# Reading a nanobody's interface with a C39 peptidase domain protein

The starting design is a nanobody (VHH) set against a cysteine peptidase family C39 domain-containing protein from Fundidesulfovibrio agrisoli. All structures and binding outcomes here come from computation rather than measurement.

Target sequence: MTQFQLNSGLICYVLVARHFHEDITPESLVHKYSIVESNLDPSVLVRIAREGGFKCKMATLDWKKLFRVGEAFPIIARFNDGRYVILSGVRGEAQSGDVALIDPSSGNYQFQFYTREQLEAAWSGQAMMI

Starting binder sequence: EVQLQASGGGLVQPGGSLRLSCAASGITVSDYVMSWYRQAPGKQREVVATIFSSGFKFYQDSVEGRFTISRDMAKNTVYLQMNSLKPEDTAVYFCNAQLGGSDRREYWGQGTQVTVSS

A model of the two together, with the target as the first chain:
């Protein structure tokens, strides 16, 4: 088992931090915090982000709330299997819309659109908001 | 009618810079997920950079730190600033616009050739 392939939470944090113009790498965070876990606990990720200068918190969201959060995107979501993904925005309306997401564990740097059914099958609403 | 007009390609030496432009008509660029793709000879077309309607930007790992995607709402135009160019960046670059939801739409611009060689 390789830690780098399973540290989707660090990758999501790095991508969001770079969006806010921070110059960090996943390797630097693994080293600085002596990370040995493959599935990063949300409390550890929040601590890393706060020590990096961000105001962040864990929240529980659902499909309808995603269409009401407006400018809170991007959001780091923790899927039921412990993977982290970035929710990049919503499209359309809650009844028939979808969410754009980036899954670092999927290998490619392509975004995807998930329907409500696809998202709810994988996600129970645990999110880190920065 | 939707049109995406890509421009700004050319021949440049390694280490040089280019700025690609994608002027859009028939859509508003902030309502769409806007991307730059590239295709080198014999390769599959690949996404290089994306700017989501929220303003969140995402880059292919090989271009992170060298390329910057941006948009100008007044000109309804998306840009790709390409710095520190390498021979492996040689490709035809395409502008793409995507809209999800119940009324899914996807539009492609013409390609613009970028060639990086000494």
């Amino acid at each position: 088992m390789t830690q780098f392939q399973l540290n989707s939470g660090l990758i999501c944090y790095v991508l969001v931090a770079r969006h806010f113009h921070e110059d960090i790498t996943p390797e630097s965070l693994v080293h600085k915090y002596s990370i040995v876990e493959s599935n990063l606990d949300p409390s550890v990720l929040v601590r890393i982000a706060r020590e990096g200068g961000f105001k962040c918190k864990m929240a529980t969201l659902d499909w309808k709330k995603l269409f009401r959060v407006g400018e809170a995107f991007p959001i780091i979501a923790r899927f039921n299997d412990g993977r982290y993904v970035i929710l990049s925005g919503v499209r359309g309306e809650a009844q028939s819309g979808d969410v754009a997401l980036i899954d670092p564990s999927s290998g490619n740097y392509q975004f995807q659109f998930y329907t409500r059914e696809q998202l709810e099958a994988a996600w129970s609403g645990q999110a880190m908001m920065i | 009618e939707v049109q995406l007009q890509a421009s700004g390609g050319g021949l440049v030496q390694p280490g040089g810079s280019l700025r690609l432009s994608c002027a859009a008509s028939g859509i508003t660029v902030s309502d769409y997920v806007m991307s730059w793709y590239r295709q080198a000879p014999g390769k599959q077309r690949e996404v290089v950079a994306t700017i989501f309607s929220s303003g969140f930007k995402f880059y292919q790992d090989s271009v992170e730190g060298r390329f910057t995607i941006s948009r100008d709402m007044a000109k309804n135009t998306v840009y790709l600033q390409m710095n520190s160019l390498k021979p492996e960046d040689t490709a035809v670059y395409f502008c793409n616009a995507q809209l999800g939801g119940s009324d899914r739409r996807e539009y492609w611009g013409q390609g613009t050739q970028v060639t990086v060689s000494s």

Residues are numbered sequentially along each chain, not by an antibody scheme. The binder's CDR2 loop lays F52, F56 and F58 across a largely nonpolar stretch of the target's strands and helix, while its S54 hydrogen-bonds to the backbone of target S88. The binder's V33, T50 and Q98 gather around target F111, and CDR3 reaches target R91 and D98. Framework residues D61 and E64 rest on target Y109 and R18, respectively.

Every swap is made in the binder, and each candidate is compared with the incumbent, the best design up to that point.

## The CDR loops along the target's strands

Good or bad for predicted binding: V33→I + L99→F + R104→L? In CDR1, V33 lies against target F111 and F113. In CDR3, L99 leans on target R91 and R104 grazes target F113.

Prediction: Bad, by a wide margin. The model cannot place this candidate reliably. Added nonpolar bulk may crowd the interface, but no one swap can be singled out.

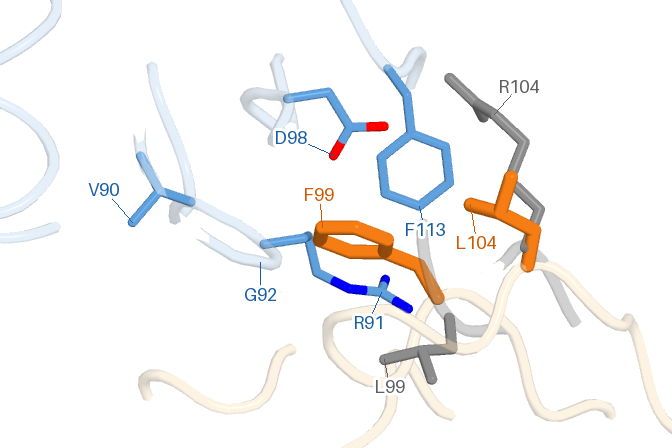
L99→F and R104→L overlaid on the incumbent's pose near target R91, D98 and F113, with old side chains gray, new ones orange and target residues blue. These views use one predicted model apiece and draw its polar contacts as dashes; only those that persist from model to model count as bonds in the text.

Is S54→N likely to strengthen binding? This CDR2 serine hydrogen-bonds to the backbone of target S88.

Prediction: No, it probably weakens it greatly, and no dependable pose emerges. Asparagine can also form hydrogen bonds, but its longer amide may not fit where a small hydroxyl meets the target's main chain.

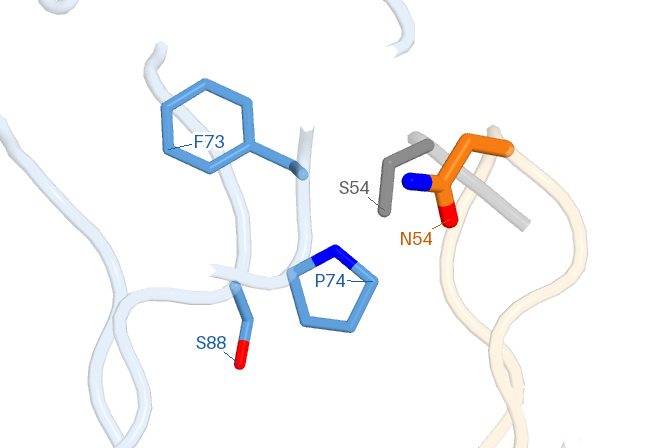
S54→N beside target F73, P74 and S88.

If you tried F52→V, what outcome for binding would you anticipate? The ring of F52, in CDR2, sits among target S88, A100, I102 and F111.

Prediction: A steep decline, with the binder's placement left uncertain. Valine is nonpolar too, but is probably too short to fill the space that the ring covers.

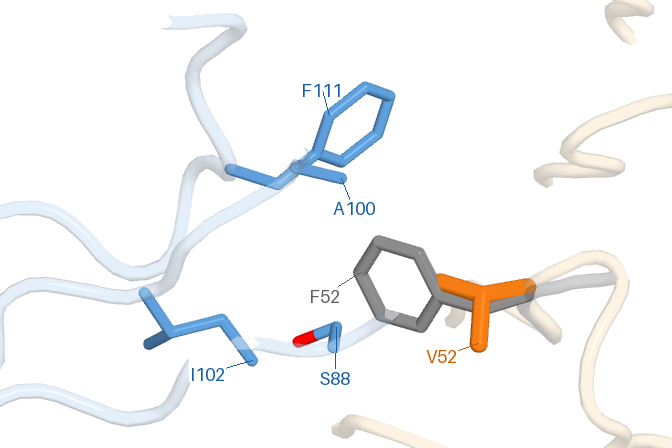
V52 from F52→V, overlaid on the incumbent's pose among target S88, A100, I102 and F111.

What does F52→Y do to the binder's predicted affinity? This swap alters the same ring, with the same neighbors.

Prediction: Lowers it sharply, and the complex cannot be modelled with confidence. Tyrosine adds only a hydroxyl, which may lack room or a polar partner here. Together with the valine result, this suggests a site closely matched to phenylalanine.

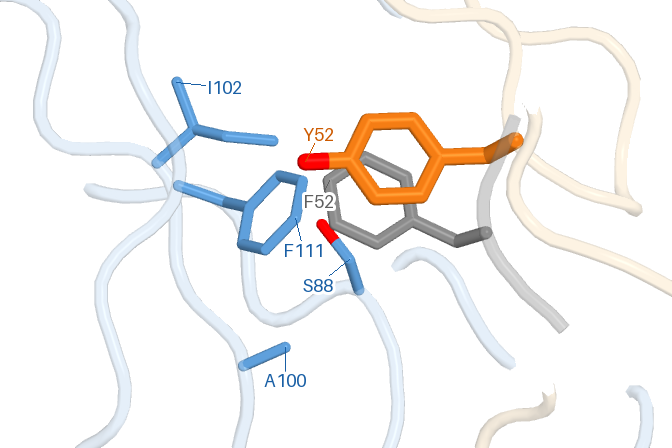
F52→Y with target S88, A100, I102 and F111.

## CDR2 and the helix beside it

Good or bad for predicted binding: K57→T? This CDR2 lysine only brushes H19, on a target helix.

Prediction: Good, a clear gain. T57 hydrogen-bonds to target H19 through both its backbone and its side chain. A short hydroxyl-bearing residue probably meets the histidine more readily than a long, flexible lysine. The candidate becomes the incumbent.

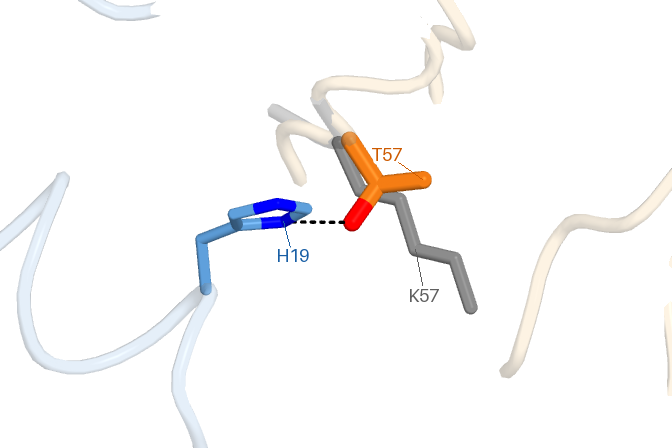
K57→T next to target H19.

With T57 in place, is S54→N likely to strengthen binding? S54 still bonds to the backbone of target S88.

Prediction: No, it probably weakens it severely, again leaving no trustworthy pose. The same result in both backgrounds supports the idea that this spot suits a small side chain.

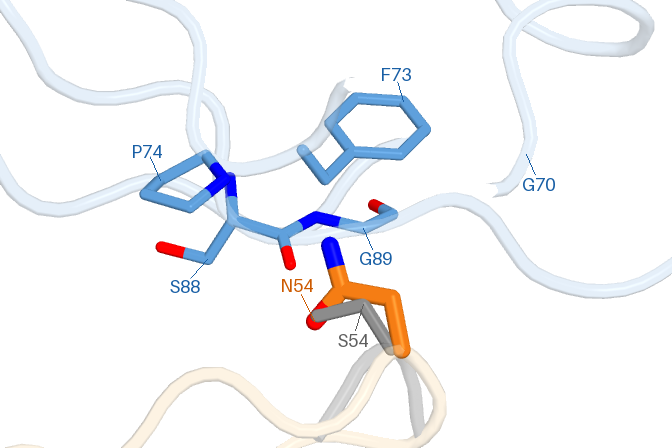
S54→N overlaid on the incumbent's pose near target F73, P74, S88 and G89.

If you tried S53→D + F58→I + R104→P, what outcome for binding would you anticipate? In CDR2, S53 skims target V90, and F58 rests on target L15, I102 and Y109. R104 has no lasting contact with the target in this incumbent.

Prediction: An improvement. D53 lies against target R91 and forms a salt bridge with it, I58 keeps the ring's partners, and P104 makes no stable contact. In the framework, Y37 gains a hydrogen bond to target Q110, and V47 settles against target N108 and Q110.

Pairing an acid with the arginine is a plausible contribution, as is a closer framework approach beside the smaller isoleucine. The swaps arrive together, so none can claim the credit alone. All three carry forward in the new incumbent.

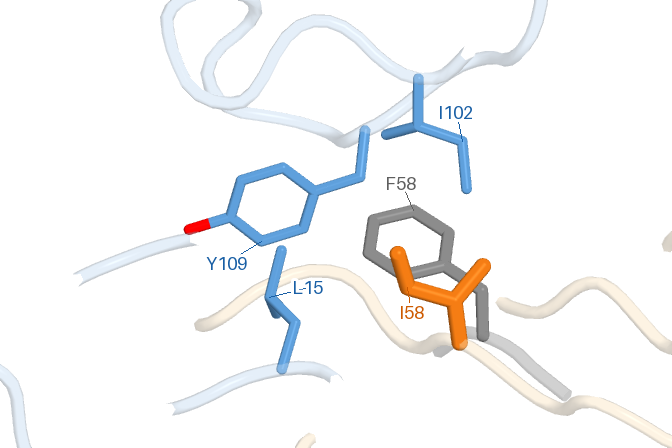
F58→I against target L15, I102 and Y109.

What does I58→Y do to the binder's predicted affinity? I58 nestles against target L15, I102 and Y109.

Prediction: Lowers it. Y58 touches the same residues, but its surroundings shift. The binder's V47 and Q60 pick up target Y109, and F56 picks up target L15. Meanwhile, V47 leaves target N108, F56 leaves target S88, and T57 loses a hydrogen bond to target H19. The larger, more polar ring probably nudges the loop out of its better position, so I58 stays.

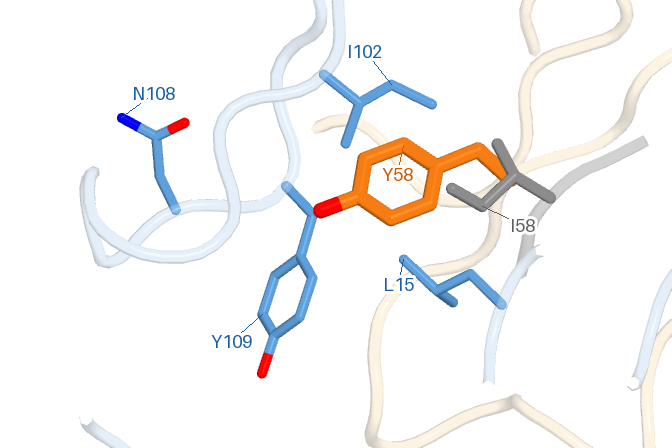
I58→Y with target L15, I102, N108 and Y109.

## The R91 and F111 face and the neighboring CDR2 patch

Good or bad for predicted binding: Y32→E + V33→W + Q98→F? In CDR1, Y32 lightly touches target R91 and V33 meets target F111. In CDR3, Q98 lies against target F111 and F113.

Prediction: Very bad, with no reliable placement. Two new aromatic side chains may compete for space around target F111, although their effects cannot be separated from that of the new acid.

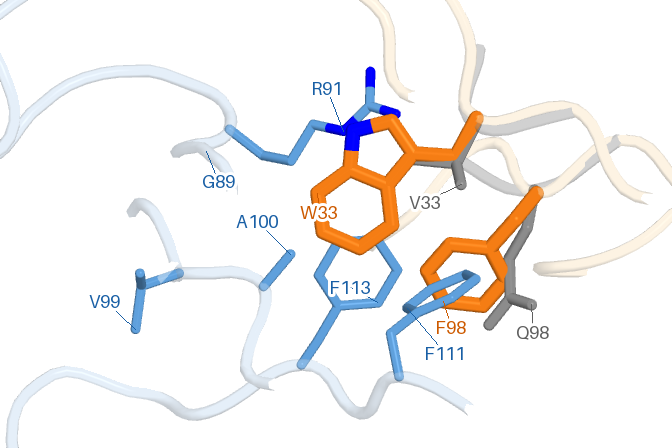
V33→W and Q98→F overlaid on the incumbent's pose near target R91, A100, F111 and F113.

Is F56→E likely to strengthen binding? In the incumbent, this CDR2 ring covers target H19, P74, I86 and S88.

Prediction: No, it probably weakens it drastically, and the model finds no convincing pose. Glutamate gives up a broad nonpolar face and would place a charge against proline and isoleucine, which are unlikely to repay the cost of shedding its water.

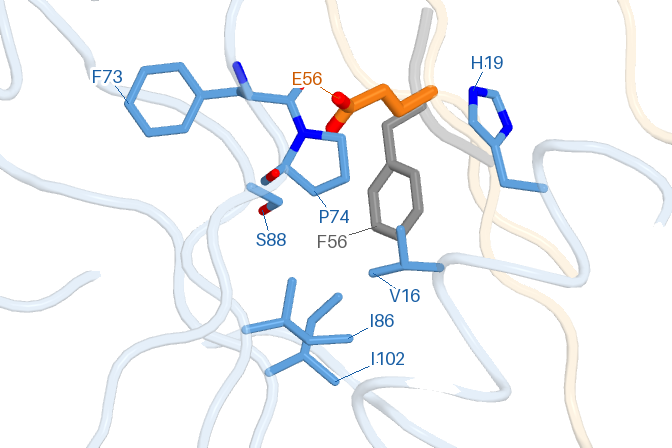
F56→E overlaid on the incumbent's pose near target H19, P74, I86 and S88.

If you tried Y32→N, what outcome for binding would you anticipate? Y32 has only a glancing contact with target R91.

Prediction: Essentially no change. N32 forms no persistent contact, and the binder loses both the D53 salt bridge to target R91 and the G101 backbone hydrogen bond to target D98. The contacts do not explain why these losses cost so little, but they caution against treating that salt bridge as essential. The incumbent keeps Y32.

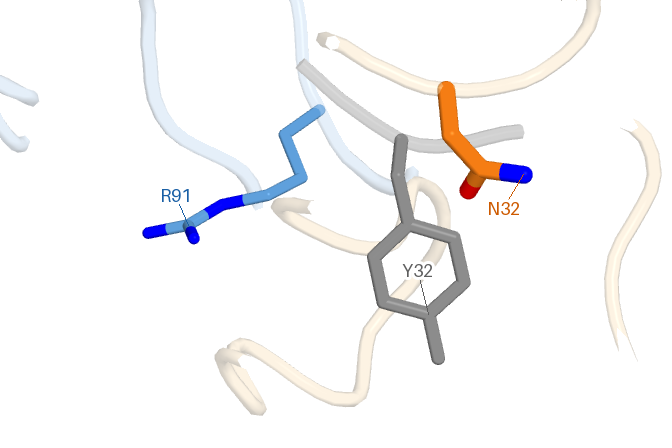
Y32→N near target R91.

What does F52→Y + L99→K + G100→T do to the binder's predicted affinity? F52 sits among target S88, A100, I102 and F111. In CDR3, L99 rests on target R91, and G100 grazes target R91, D98 and F113.

Prediction: Lowers it greatly, leaving the pose unresolved. F52→Y was damaging alone in the starting design and could be enough here. A lysine beside the target's arginine, or the loss of a flexible glycine, might add to the harm.

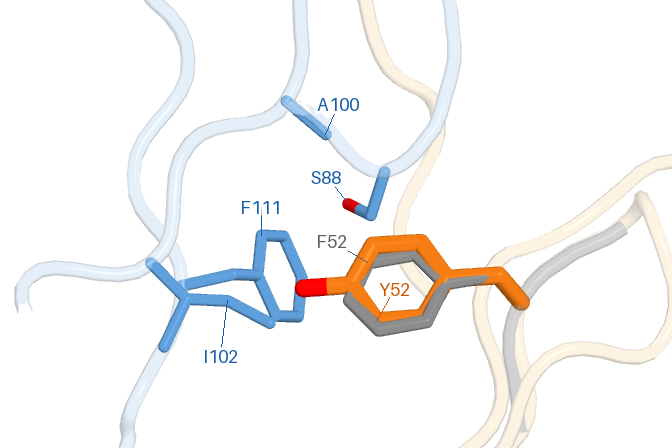
F52→Y overlaid on the incumbent's pose among target S88, A100, I102 and F111.

Good or bad for predicted binding: V33→I + F52→I + G100→L? V33 touches target F111, F52 occupies its site by target A100 and I102, and G100 skirts target R91, D98 and F113.

Prediction: Bad, and markedly so. No credible arrangement of the complex appears. Losing the F52 ring is a likely cause given the valine result, though the other swaps may contribute.

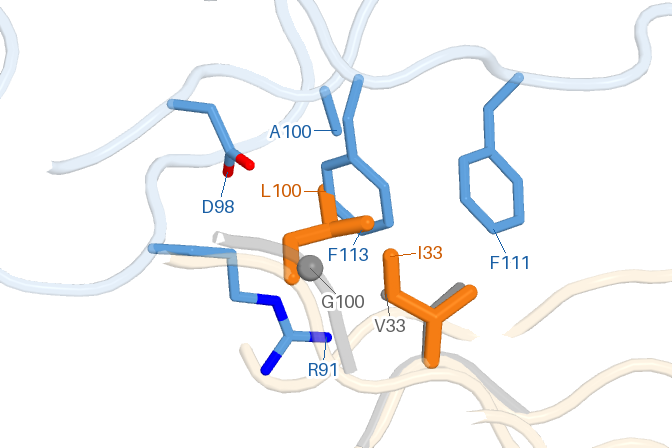
G100→L and V33→I overlaid on the incumbent's pose near target R91, D98, F111 and F113.

Is F52→L + F56→L + S102→T likely to strengthen binding? The two CDR2 rings together span the target surface from H19 and P74 to I102 and F111. S102, in CDR3, just reaches target S96.

Prediction: No, it probably weakens it a great deal, and the binder has no secure placement. Leucine preserves nonpolar character but not a flat aromatic face, so shape may matter as much as greasiness. The individual effects remain unknown.

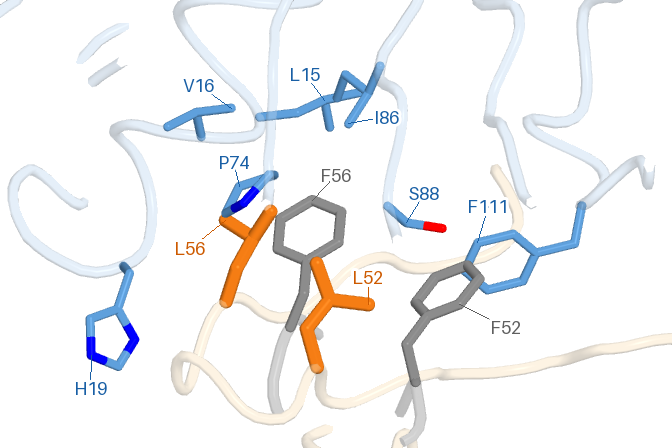
F56→L and F52→L near target H19, P74, I86, S88 and F111.

If you tried Q98→R, what outcome for binding would you anticipate? This CDR3 glutamine lies against target F111 and F113.

Prediction: An improvement. R98 keeps both aromatic partners. Further along the loop, the L99 backbone gains a hydrogen bond to target R91, and S102 gains one to the backbone of target S96. Arginine's long chain and flat, charged tip can lie favorably against aromatic rings, which may help seat CDR3. This candidate takes over as the incumbent.

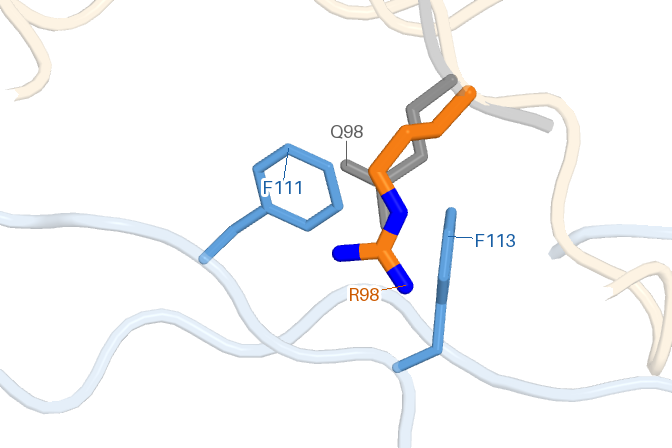
Q98→R against target F111 and F113.

What does V33→Y do to the binder's predicted affinity? V33 currently rests on target F111.

Prediction: Nothing meaningful; modelled affinity holds steady. Y33 hydrogen-bonds to the backbone of target V90 and touches target R91, A100, F111 and F113, while the binder's E64 gains a salt bridge to target R18. However, F52 loses contact with target A100, and S102 loses its bond to target S96. Gains and losses may cancel, and V33 stays.

Because a large ring fits here, bulk at position 33 alone is a poor explanation for the earlier declines involving V33→I or V33→W.

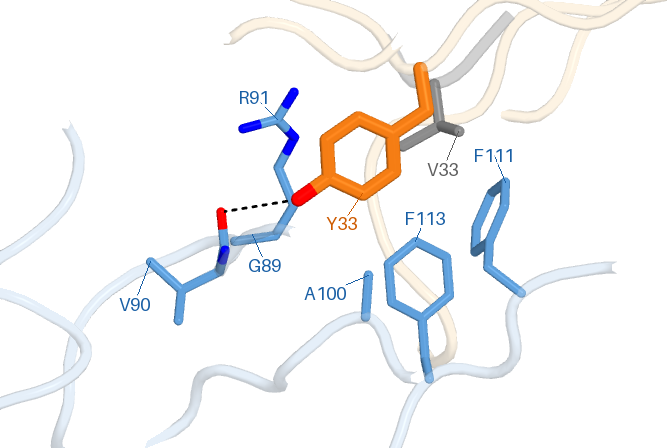
V33→Y with target V90, R91, A100, F111 and F113.

## The whole interface

The best design carries S53→D + K57→T + F58→I + Q98→R + R104→P. It is predicted to bind far better than the start, and its interface is modelled with confidence.

Final binder sequence: EVQLQASGGGLVQPGGSLRLSCAASGITVSDYVMSWYRQAPGKQREVVATIFDSGFTIYQDSVEGRFTISRDMAKNTVYLQMNSLKPEDTAVYFCNARLGGSDPREYWGQGTQVTVSS

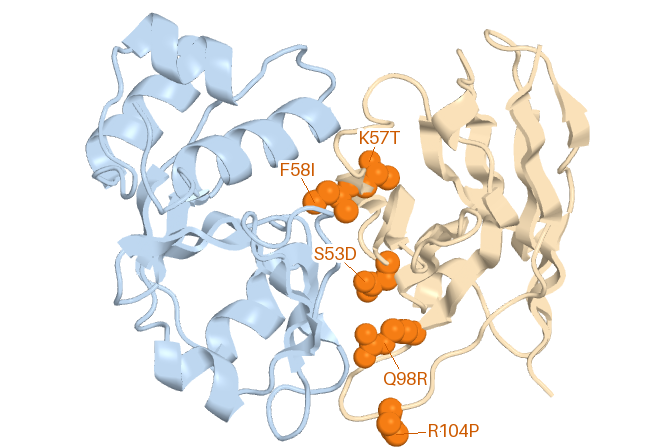
The final complex, with the target pale blue, the binder pale orange and the side chains that differ from the start shown as orange spheres.

The predictions favor a binder anchored by nonpolar CDR2 side chains: F52 among target S88, A100, I102 and F111, and F56 over target H19, P74, I86 and S88. Against target L15, I102 and Y109, they prefer isoleucine to tyrosine at binder position 58.

Around this core, they favor threonine at binder position 57 to bond with target H19, and arginine at 98 to lie against target F111 and F113, with the rest of CDR3 bonding to target R91, S96 and D98. The binder's D53 complements target R91, though its separate value is unproven, as is that of P104. Framework residues Y37, V47, Q60, D61 and E64 extend the contact to target R18 and the N108 to Q110 loop. Binder position 32 tolerates asparagine and 33 tolerates tyrosine, without predicted gain.

The predictions argue against shrinking F52 or adding a hydroxyl to it, putting an acid at 56, and enlarging S54 to asparagine. Extra contacts are not favored for their own sake, since a larger side chain can disturb those its neighbors already make.